# Fitting a helical minibinder to ribosomal protein bS6

The starting design is a 63-residue minibinder with three helices. Its target is the small ribosomal subunit protein bS6 from a Nitrospirota bacterium.

Target sequence: MPQDYETLYIIKADLPDEDIDKEIESITKLVEPEEGASIIELNKWGKKRLAYSIKKQRYGFYVLLRFTAGSDVPGKLTRHFRFNENILKGIVVIYDHAAGREIEVVEKKPVTPAPAEESKSADTSNNEA

Starting binder sequence: QEREERRRRYLRYRRIAEALDAKLERNGSLSPREQRTFIYALIAMAQFSQEYPEEFRYLFEAQ

Predicted complex (target, then binder):
Amino acid sequence: MPQDYETLYIIKADLPDEDIDKEIESITKLVEPEEGASIIELNKWGKKRLAYSIKKQRYGFYVLLRFTAGSDVPGKLTRHFRFNENILKGIVVIYDHAAGREIEVVEKKPVTPAPAEESKSADTSNNEA
Amino acid sequence: QEREERRRRYLRYRRIAEALDAKLERNGSLSPREQRTFIYALIAMAQFSQEYPEEFRYLFEAQ
């Protein structure tokens, strides 16, 4: 039965943009058995400094892909990530909408403390730095 | 205070991600729960860097 998955993969950022796009297209085709049928969300977050070094790289191109696919696709993705030298890291999991993990991150600030922006945020970035 | 809380959360995610990455490299695999923890830590850090770029750069200056 089809299931919702989420994958984050990080592409070597020193590749030409054309090659980065080819990697994204290849992965998208791998998870989408029929043209246009299964993508929930594709976010090209772009080049970001890595929180820690991976394969001696300091930067990576982050892509978040949420999709619906058959249960054999995560294994195919994992193998693709393992054998592709241009992929610094790739992880596939079941996308659990009910857990609310992504919703919590999207709501970065509590709604209730409207005064918080007056007392908290205004001073911390300037004073602490 | 909210900025300091975000900083602590980011650093916790980084420690978790580094530990799980090292385990993955050592063992060749992670359990399903470890995989979920790993990807969510990476996602959270990436979202933090996208939405709070000045705070993100500050974290690397402190290193």

Binder helix 2 lies across the target's strands, with Phe38, Ile39, Leu42 and Ile43 covering a patch that includes target Leu8, Trp45, Ile91 and Val93. Helix 1 meets target Tyr52 and Lys89, while helix 3 rests against target Arg49 and Ala51. All structures and binding effects here are inferred by computation, not observed in experiments.

Each mutant is made from the running best and compared with it. Changes always refer to the binder, and target residues are identified as such.

## Helix 2 and the target's strands

What does Leu42→Val do in the middle of helix 2?

Result: The mutant ranks worse. Both side chains touch target Leu8, but with the shorter valine the binder shifts. Binder Arg14 leaves target Ala51, and new contacts, including a hydrogen bond from binder Tyr10 to that alanine's backbone, do not compensate. Leucine's reach probably suits this spot better.

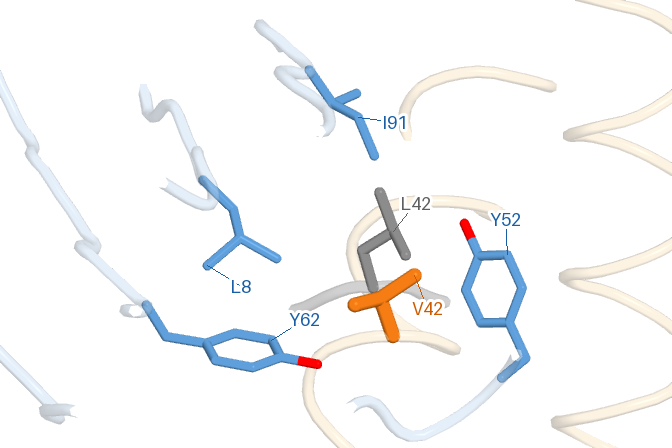
Leu42→Val near target Leu8, Tyr62 and Ile91, with the old side chain gray, the new one orange and target residues blue. These views use one predicted model apiece and draw its polar contacts as dashes; the description keeps to bonds found in a majority of the models.

How does the pair Ala17→Gln/Leu42→Val fare?

Result: Predicted binding is much weaker, and the binder has no reliable placement. Ala17, on helix 1, sits against target Tyr52. Since the valine alone costs less, glutamine seems to add to the damage, perhaps by crowding that ring.

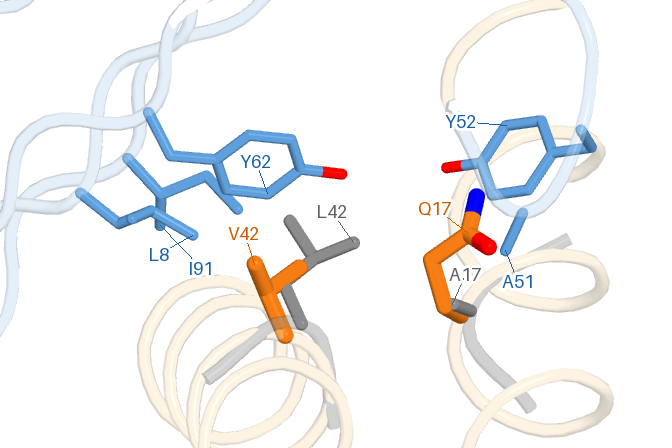
Ala17→Gln/Leu42→Val laid onto the earlier pose, near target Leu8, Ala51 and Tyr52.

What happens with Phe38→Leu, earlier in helix 2?

Result: The change is predicted to be harmless, with no clear gain, so Phe38 stays. Leucine keeps the contact with target Ile91 but not with target Lys89. As the binder shifts, its Glu25 also loses a salt bridge to that lysine. An aromatic ring appears optional here.

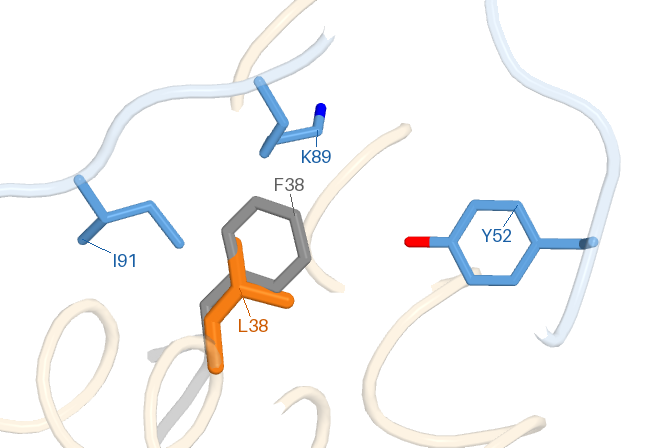
Phe38→Leu beside target Tyr52, Lys89 and Ile91.

What about Gln35→Phe/Ser49→Glu, toward opposite ends of helix 2?

Result: The pair is computed to be highly unfavorable, leaving the binding mode uncertain. Gln35 only grazes target Ile91, Val92 and Val93, and Ser49 just brushes target Lys48. Either larger replacement might obstruct the helix, but their effects cannot be separated.

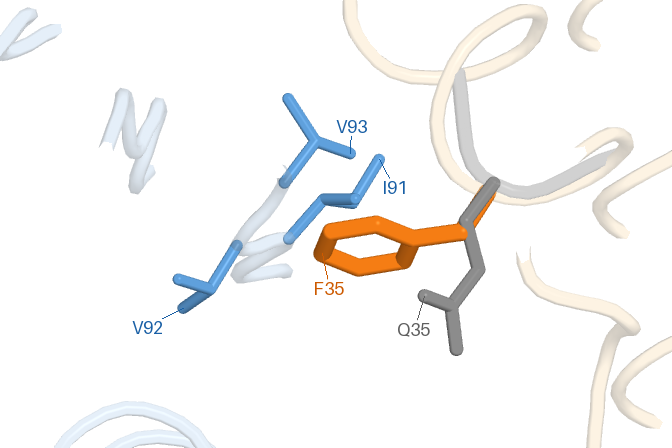
Gln35→Phe laid onto the earlier pose, beside target Ile91, Val92 and Val93.

## Helix 1 and the hydrophobic center

What comes of Glu2→His/Ala17→Ser, both in helix 1?

Result: The mutant ranks about the same and is not kept. Position 2 gives up a faint contact with target Pro110. In a shifted pose, Ser17 still lies against target Tyr52 and hydrogen-bonds to it through the binder's backbone. Serine's small size may explain why it is tolerated.

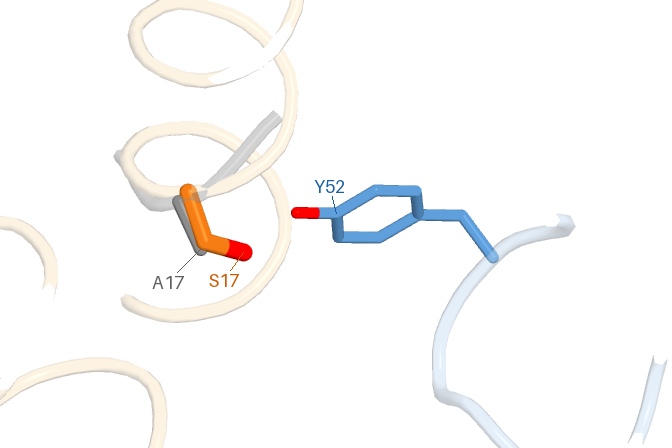
Ala17→Ser next to target Tyr52.

How does the design respond to Arg6→Glu/Ile39→Thr?

Result: Predicted affinity is far lower, and no dependable pose emerges. Binder Arg6 hardly reaches target Lys109, whereas Ile39 nestles among target Glu6, Thr7, Leu8, Ile91 and Val93. Putting a smaller, polar residue into that largely hydrophobic patch is the likelier cause, though the charge reversal may contribute.

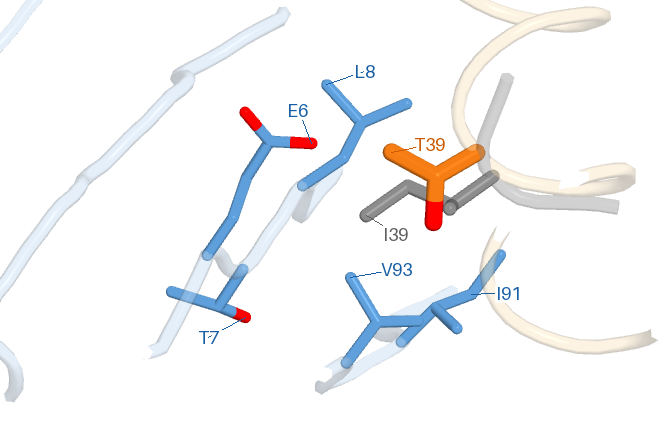
Ile39→Thr among target Glu6, Thr7, Leu8, Ile91 and Val93.

And Gln1→Tyr/Leu42→Val, at the binder's tip and center?

Result: The combination is predicted to be harmful. Neither residue at position 1 makes lasting contact. Val42 touches target Leu8 and Tyr62, but the binder moves and its Phe60 leaves target Ala51. The outcome resembles that of valine alone, again suggesting a preference for leucine.

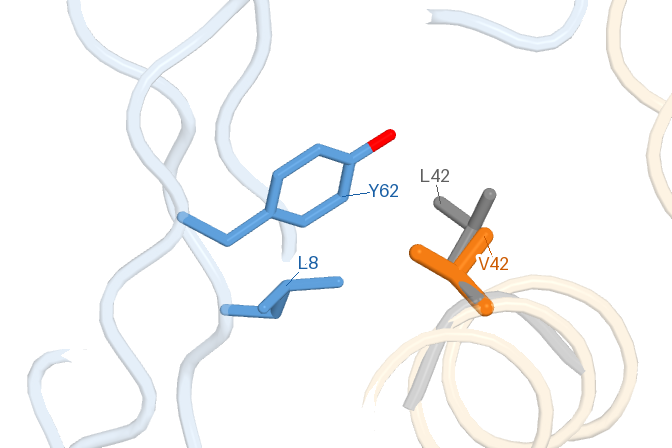
Leu42→Val near target Leu8 and Tyr62, with the old binder laid onto the new pose.

## Around target Ile91 and Trp45

What is the effect of Gln35→Ser/Glu54→Asp, which shortens two side chains?

Result: The mutant ranks better and becomes the running best. Ser35 only skims target Ile91 and Val93, and position 54, in helix 3, has no stable contact before or after. The binder resettles with its Tyr13 against target Ile103. The contacts do not reveal which change is responsible.

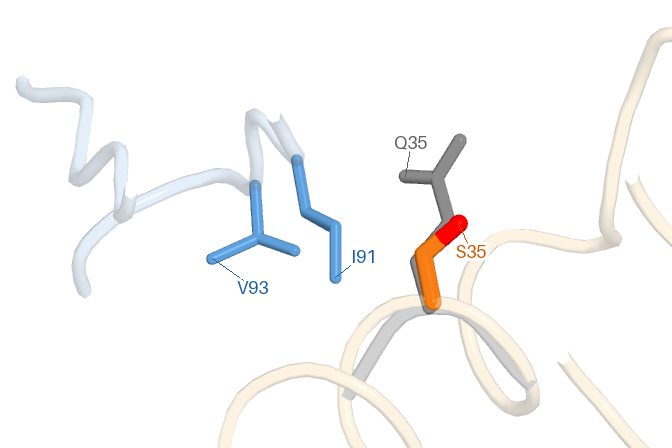
Gln35→Ser near target Ile91 and Val93, with the old binder laid onto the new pose.

Where does Tyr10→Trp/Phe38→Lys lead?

Result: Predicted binding is much weaker, with no trustworthy pose. Tyr10, on helix 1, makes only glancing contact with target Ala51, while Phe38 covers target Lys89 and Ile91. Unlike the tolerated leucine, lysine brings a positive charge beside the target's own, which may be costly. The bulky tryptophan could also be at fault.

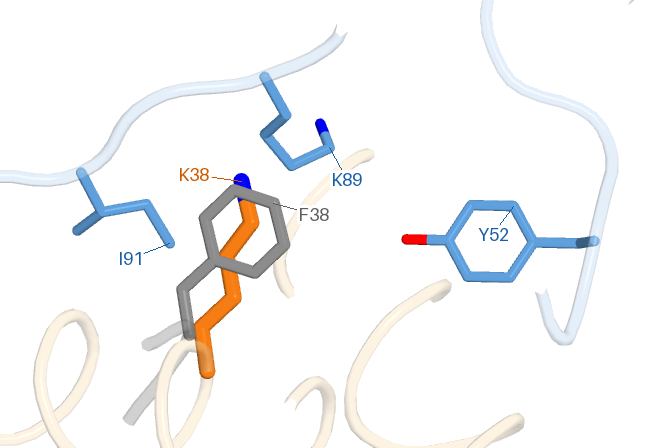
Phe38→Lys near target Tyr52, Lys89 and Ile91.

What follows from Arg14→Tyr/Ile43→Ala/Phe60→Thr, one change in each helix?

Result: The trio is computed to be unfavorable. Tyr14 adds target Tyr52 to its contact with target Ala51, Ala43 stays on target Trp45, and position 60 moves from target Arg49 to Ala51. However, binder Ala17 and Glu18 leave target Tyr52, binder Tyr13 leaves target Ile103, and binder Arg57 approaches the like-charged target Arg49. No single change can be blamed.

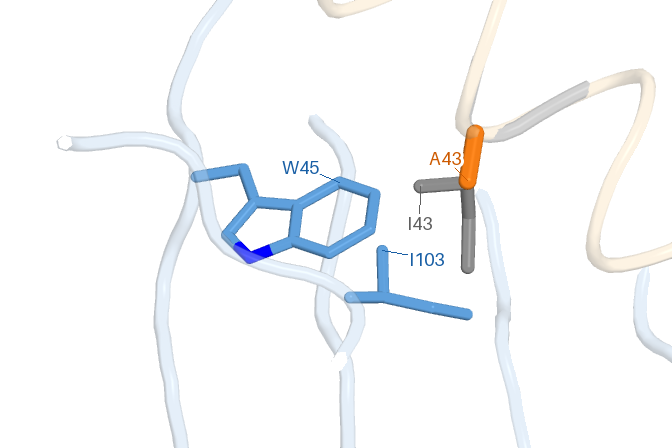
Ile43→Ala near target Trp45 and Ile103, with the old binder laid onto the new pose.

What does Ile43→Ala do by itself?

Result: It is predicted to be helpful, and this mutant is the new running best. Alanine still meets target Trp45, and its small size may let helix 2 settle more comfortably. Binder Arg14, Ile39 and Gln47 gain contacts with target Tyr52, Ile103 and Val106, respectively, while a few others lapse, including binder Ala46 on target Trp45. The preceding loss therefore probably involves the changes at 14 or 60.

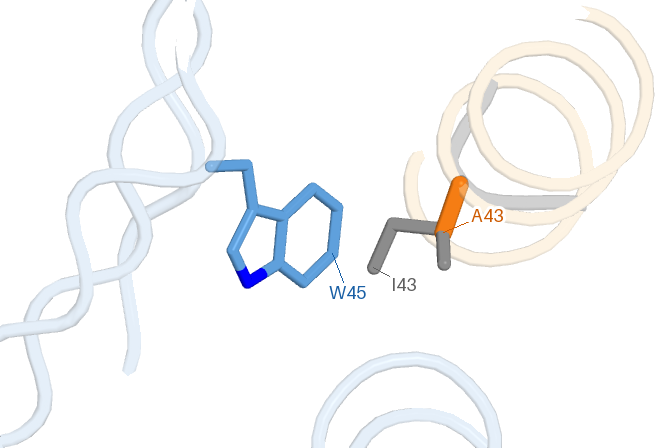
Ile43→Ala against target Trp45, with the old binder laid onto the new pose.

## The target's Arg49 region and the strands beside it

How does Ser49→Tyr fare at the far end of helix 2?

Result: The mutant ranks far worse and cannot be placed with confidence. The serine lies just within reach of target Lys48 and Arg49, and there may be no room for a ring. Crowding would also fit the earlier mutant carrying glutamate here.

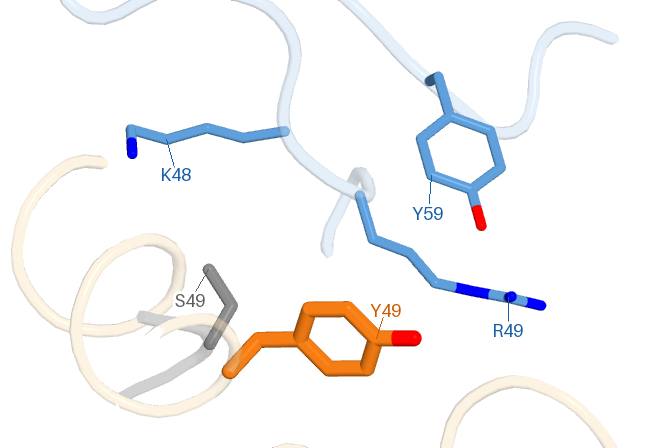
Ser49→Tyr near target Lys48, Arg49 and Tyr59.

What about Glu4→Ala/Ile39→Leu/Phe60→Val, spread over all three helices?

Result: Predicted affinity is far higher, and all three changes join the running best. Position 4 makes no consistent contact. Leu39 keeps target Leu8, Ile91 and Val93 but releases target Ile103, and Val60 touches target Ala51 as phenylalanine did.

In the shifted pose, binder Ala46 regains target Trp45 and binder Gln63 hydrogen-bonds to the backbone of target Ala51. Binder Arg14 loses its contacts with target Ala51 and Tyr52, and binder Phe56 leaves target Leu50. Reshaping two hydrophobic side chains may improve the fit, but the credit belongs to the set.

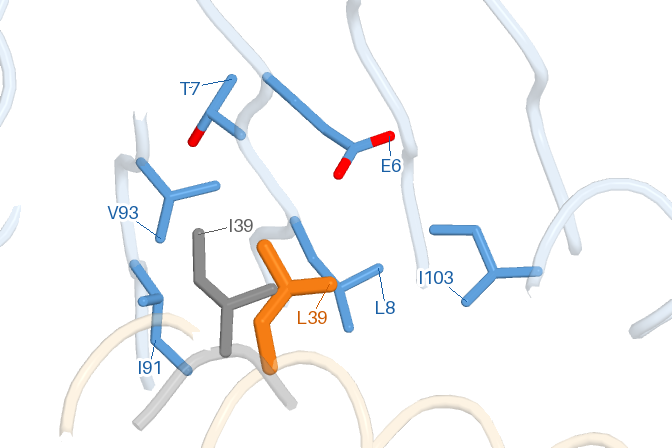
Ile39→Leu near target Leu8, Ile91, Val93 and Ile103.

What happens with Phe56→Lys in helix 3?

Result: The change is predicted to be very harmful. Phenylalanine rests on target Arg49 and Ala51, whereas lysine scarcely reaches the arginine. The binder shifts, losing both its Glu61 salt bridge to target Arg49 and its Gln63 hydrogen bond. A ring can lie along an arginine, while another positive charge is likely repelled.

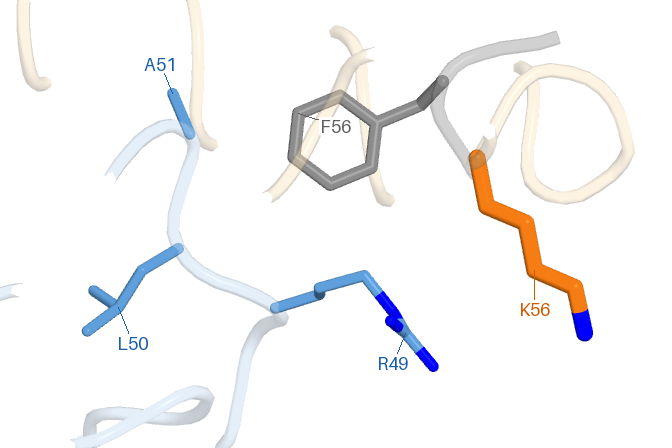
Phe56→Lys beside target Arg49, Leu50 and Ala51.

## The flanks at target Lys89 and Ile103

How does Phe38→Leu/Ala43→Ile play out in helix 2?

Result: Predicted binding is weaker. Leu38 holds target Ile91 but loses target Lys89. Ile43 keeps target Trp45 but loses alanine's contact with target Ile103, and the binder shifts so that its Gln47 meets the tryptophan. Leu38 was harmless earlier, so suspicion falls on the isoleucine.

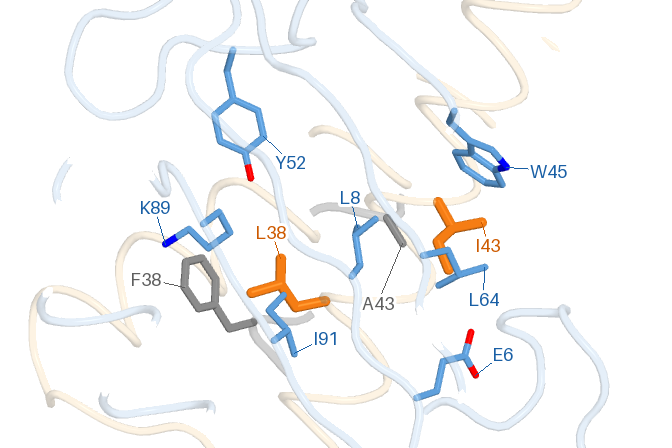
Phe38→Leu/Ala43→Ile near target Leu8, Trp45, Lys89 and Ile91.

What does Asp21→Asn, which removes a charge from helix 1, do?

Result: It is computed to be strongly unfavorable. Aspartate lies against target Tyr52, hydrogen-bonds to it and forms a salt bridge with target Lys89. Asparagine manages only a hydrogen bond to the lysine, and as the binder moves, its Ala17 and Gln63 lose their contacts too. The two side chains are nearly the same shape, so the charge probably anchors this flank.

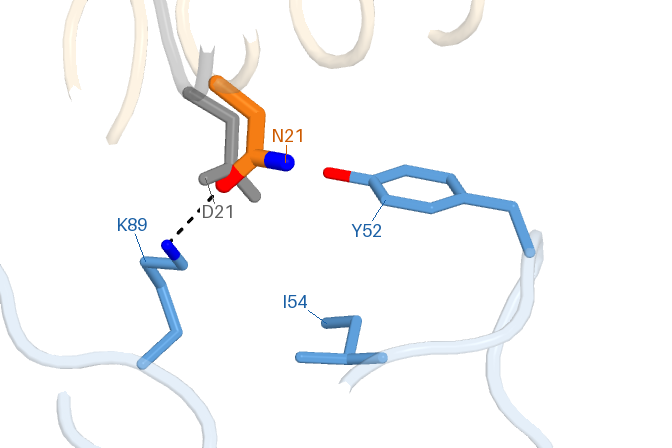
Asp21→Asn near target Tyr52, Ile54 and Lys89.

What is the effect of Ala43→Ile alone?

Result: The mutant ranks worse. Isoleucine again touches target Trp45 without target Ile103, and a new contact between binder Leu39 and target Glu6 does not make up the difference. Alanine is now favored over isoleucine in two backgrounds, suggesting that space here is tight.

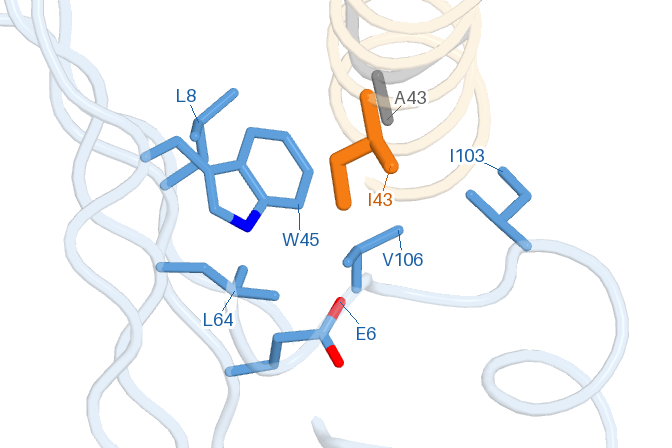
Ala43→Ile near target Leu8, Trp45, Leu64 and Ile103.

What comes of Arg9→Leu/Arg12→Lys/Ala43→Trp?

Result: Predicted affinity is much lower. Positions 9 and 12, in helix 1, have no persistent target contact either way. Trp43 meets target Trp45 but not target Ile103, and the displaced binder loses the hydrogen bond from its Gln50 to target Lys48. Excess bulk at 43 is the likeliest explanation, though it is not tested alone.

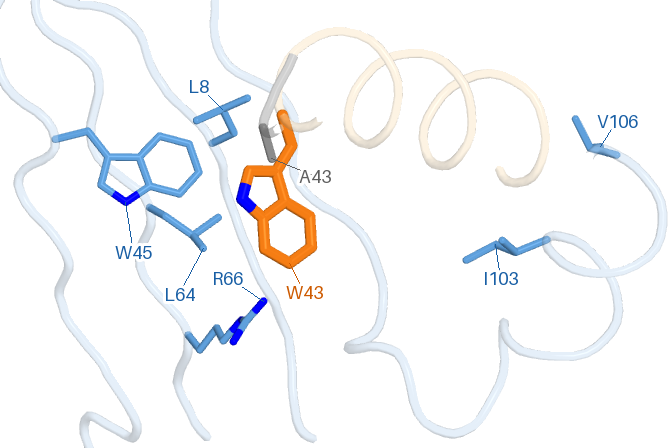
Ala43→Trp near target Trp45, Leu64, Arg66 and Ile103.

And Glu5→Asn/Tyr40→Leu, in helices 1 and 2?

Result: Predicted binding is essentially unchanged, so the running best stands. Position 5 forms no regular contact. Leu40 keeps tyrosine's contact with target Ile103 and gives up the one with target Ala99, which seems dispensable.

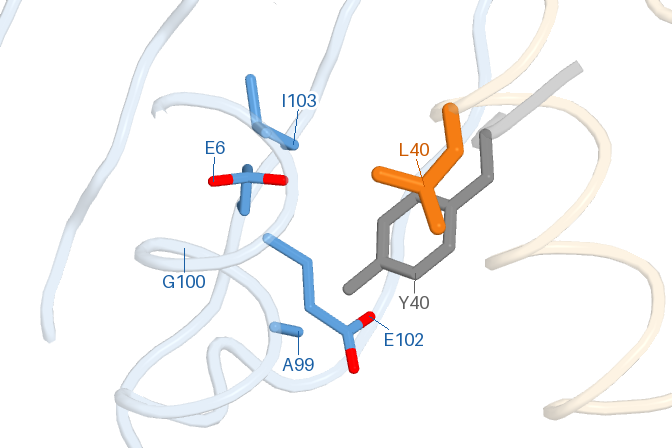
Tyr40→Leu near target Ala99, Gly100 and Ile103.

## What the target wants from a binder

The overall best design carries Glu4→Ala/Gln35→Ser/Ile39→Leu/Ile43→Ala/Glu54→Asp/Phe60→Val. It ranks far better than the start, and its interface is predicted with confidence.

Final binder sequence: QERAERRRRYLRYRRIAEALDAKLERNGSLSPRESRTFLYALAAMAQFSQEYPDEFRYLVEAQ

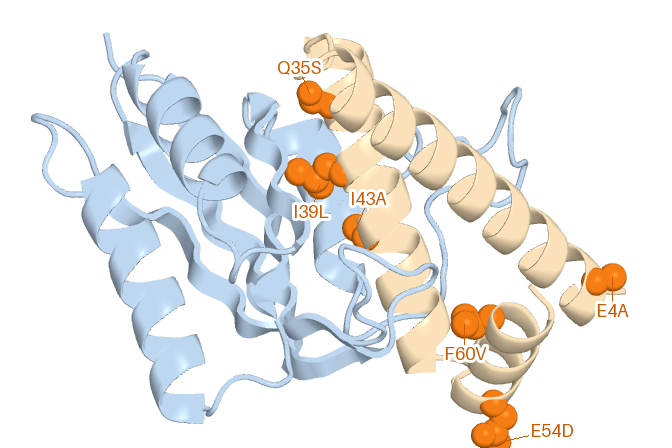
The final complex, with the target pale blue, the binder pale orange and side chains that differ from the start shown as orange spheres.

The predictions favor a hydrophobic center on helix 2: phenylalanine or leucine at 38 against target Ile91, Leu39 over target Leu8, Ile91 and Val93, and leucine rather than valine at 42. They also favor small side chains nearby, with alanine at 43 against target Trp45 and Ile103, and serine at 49. Ser35 and Val60 suit the model too, although, like Leu39, they are only tested alongside other changes.

On the flanks, the predictions favor a negatively charged Asp21 between target Tyr52 and Lys89, a small residue at 17 against that tyrosine, and Phe56 on target Arg49 and Ala51. They argue against removing the charge at 21, placing lysine at 56 or adding bulk at 43 and 49. On less direct evidence, they also disfavor a polar residue at 39 and a positive charge at 38.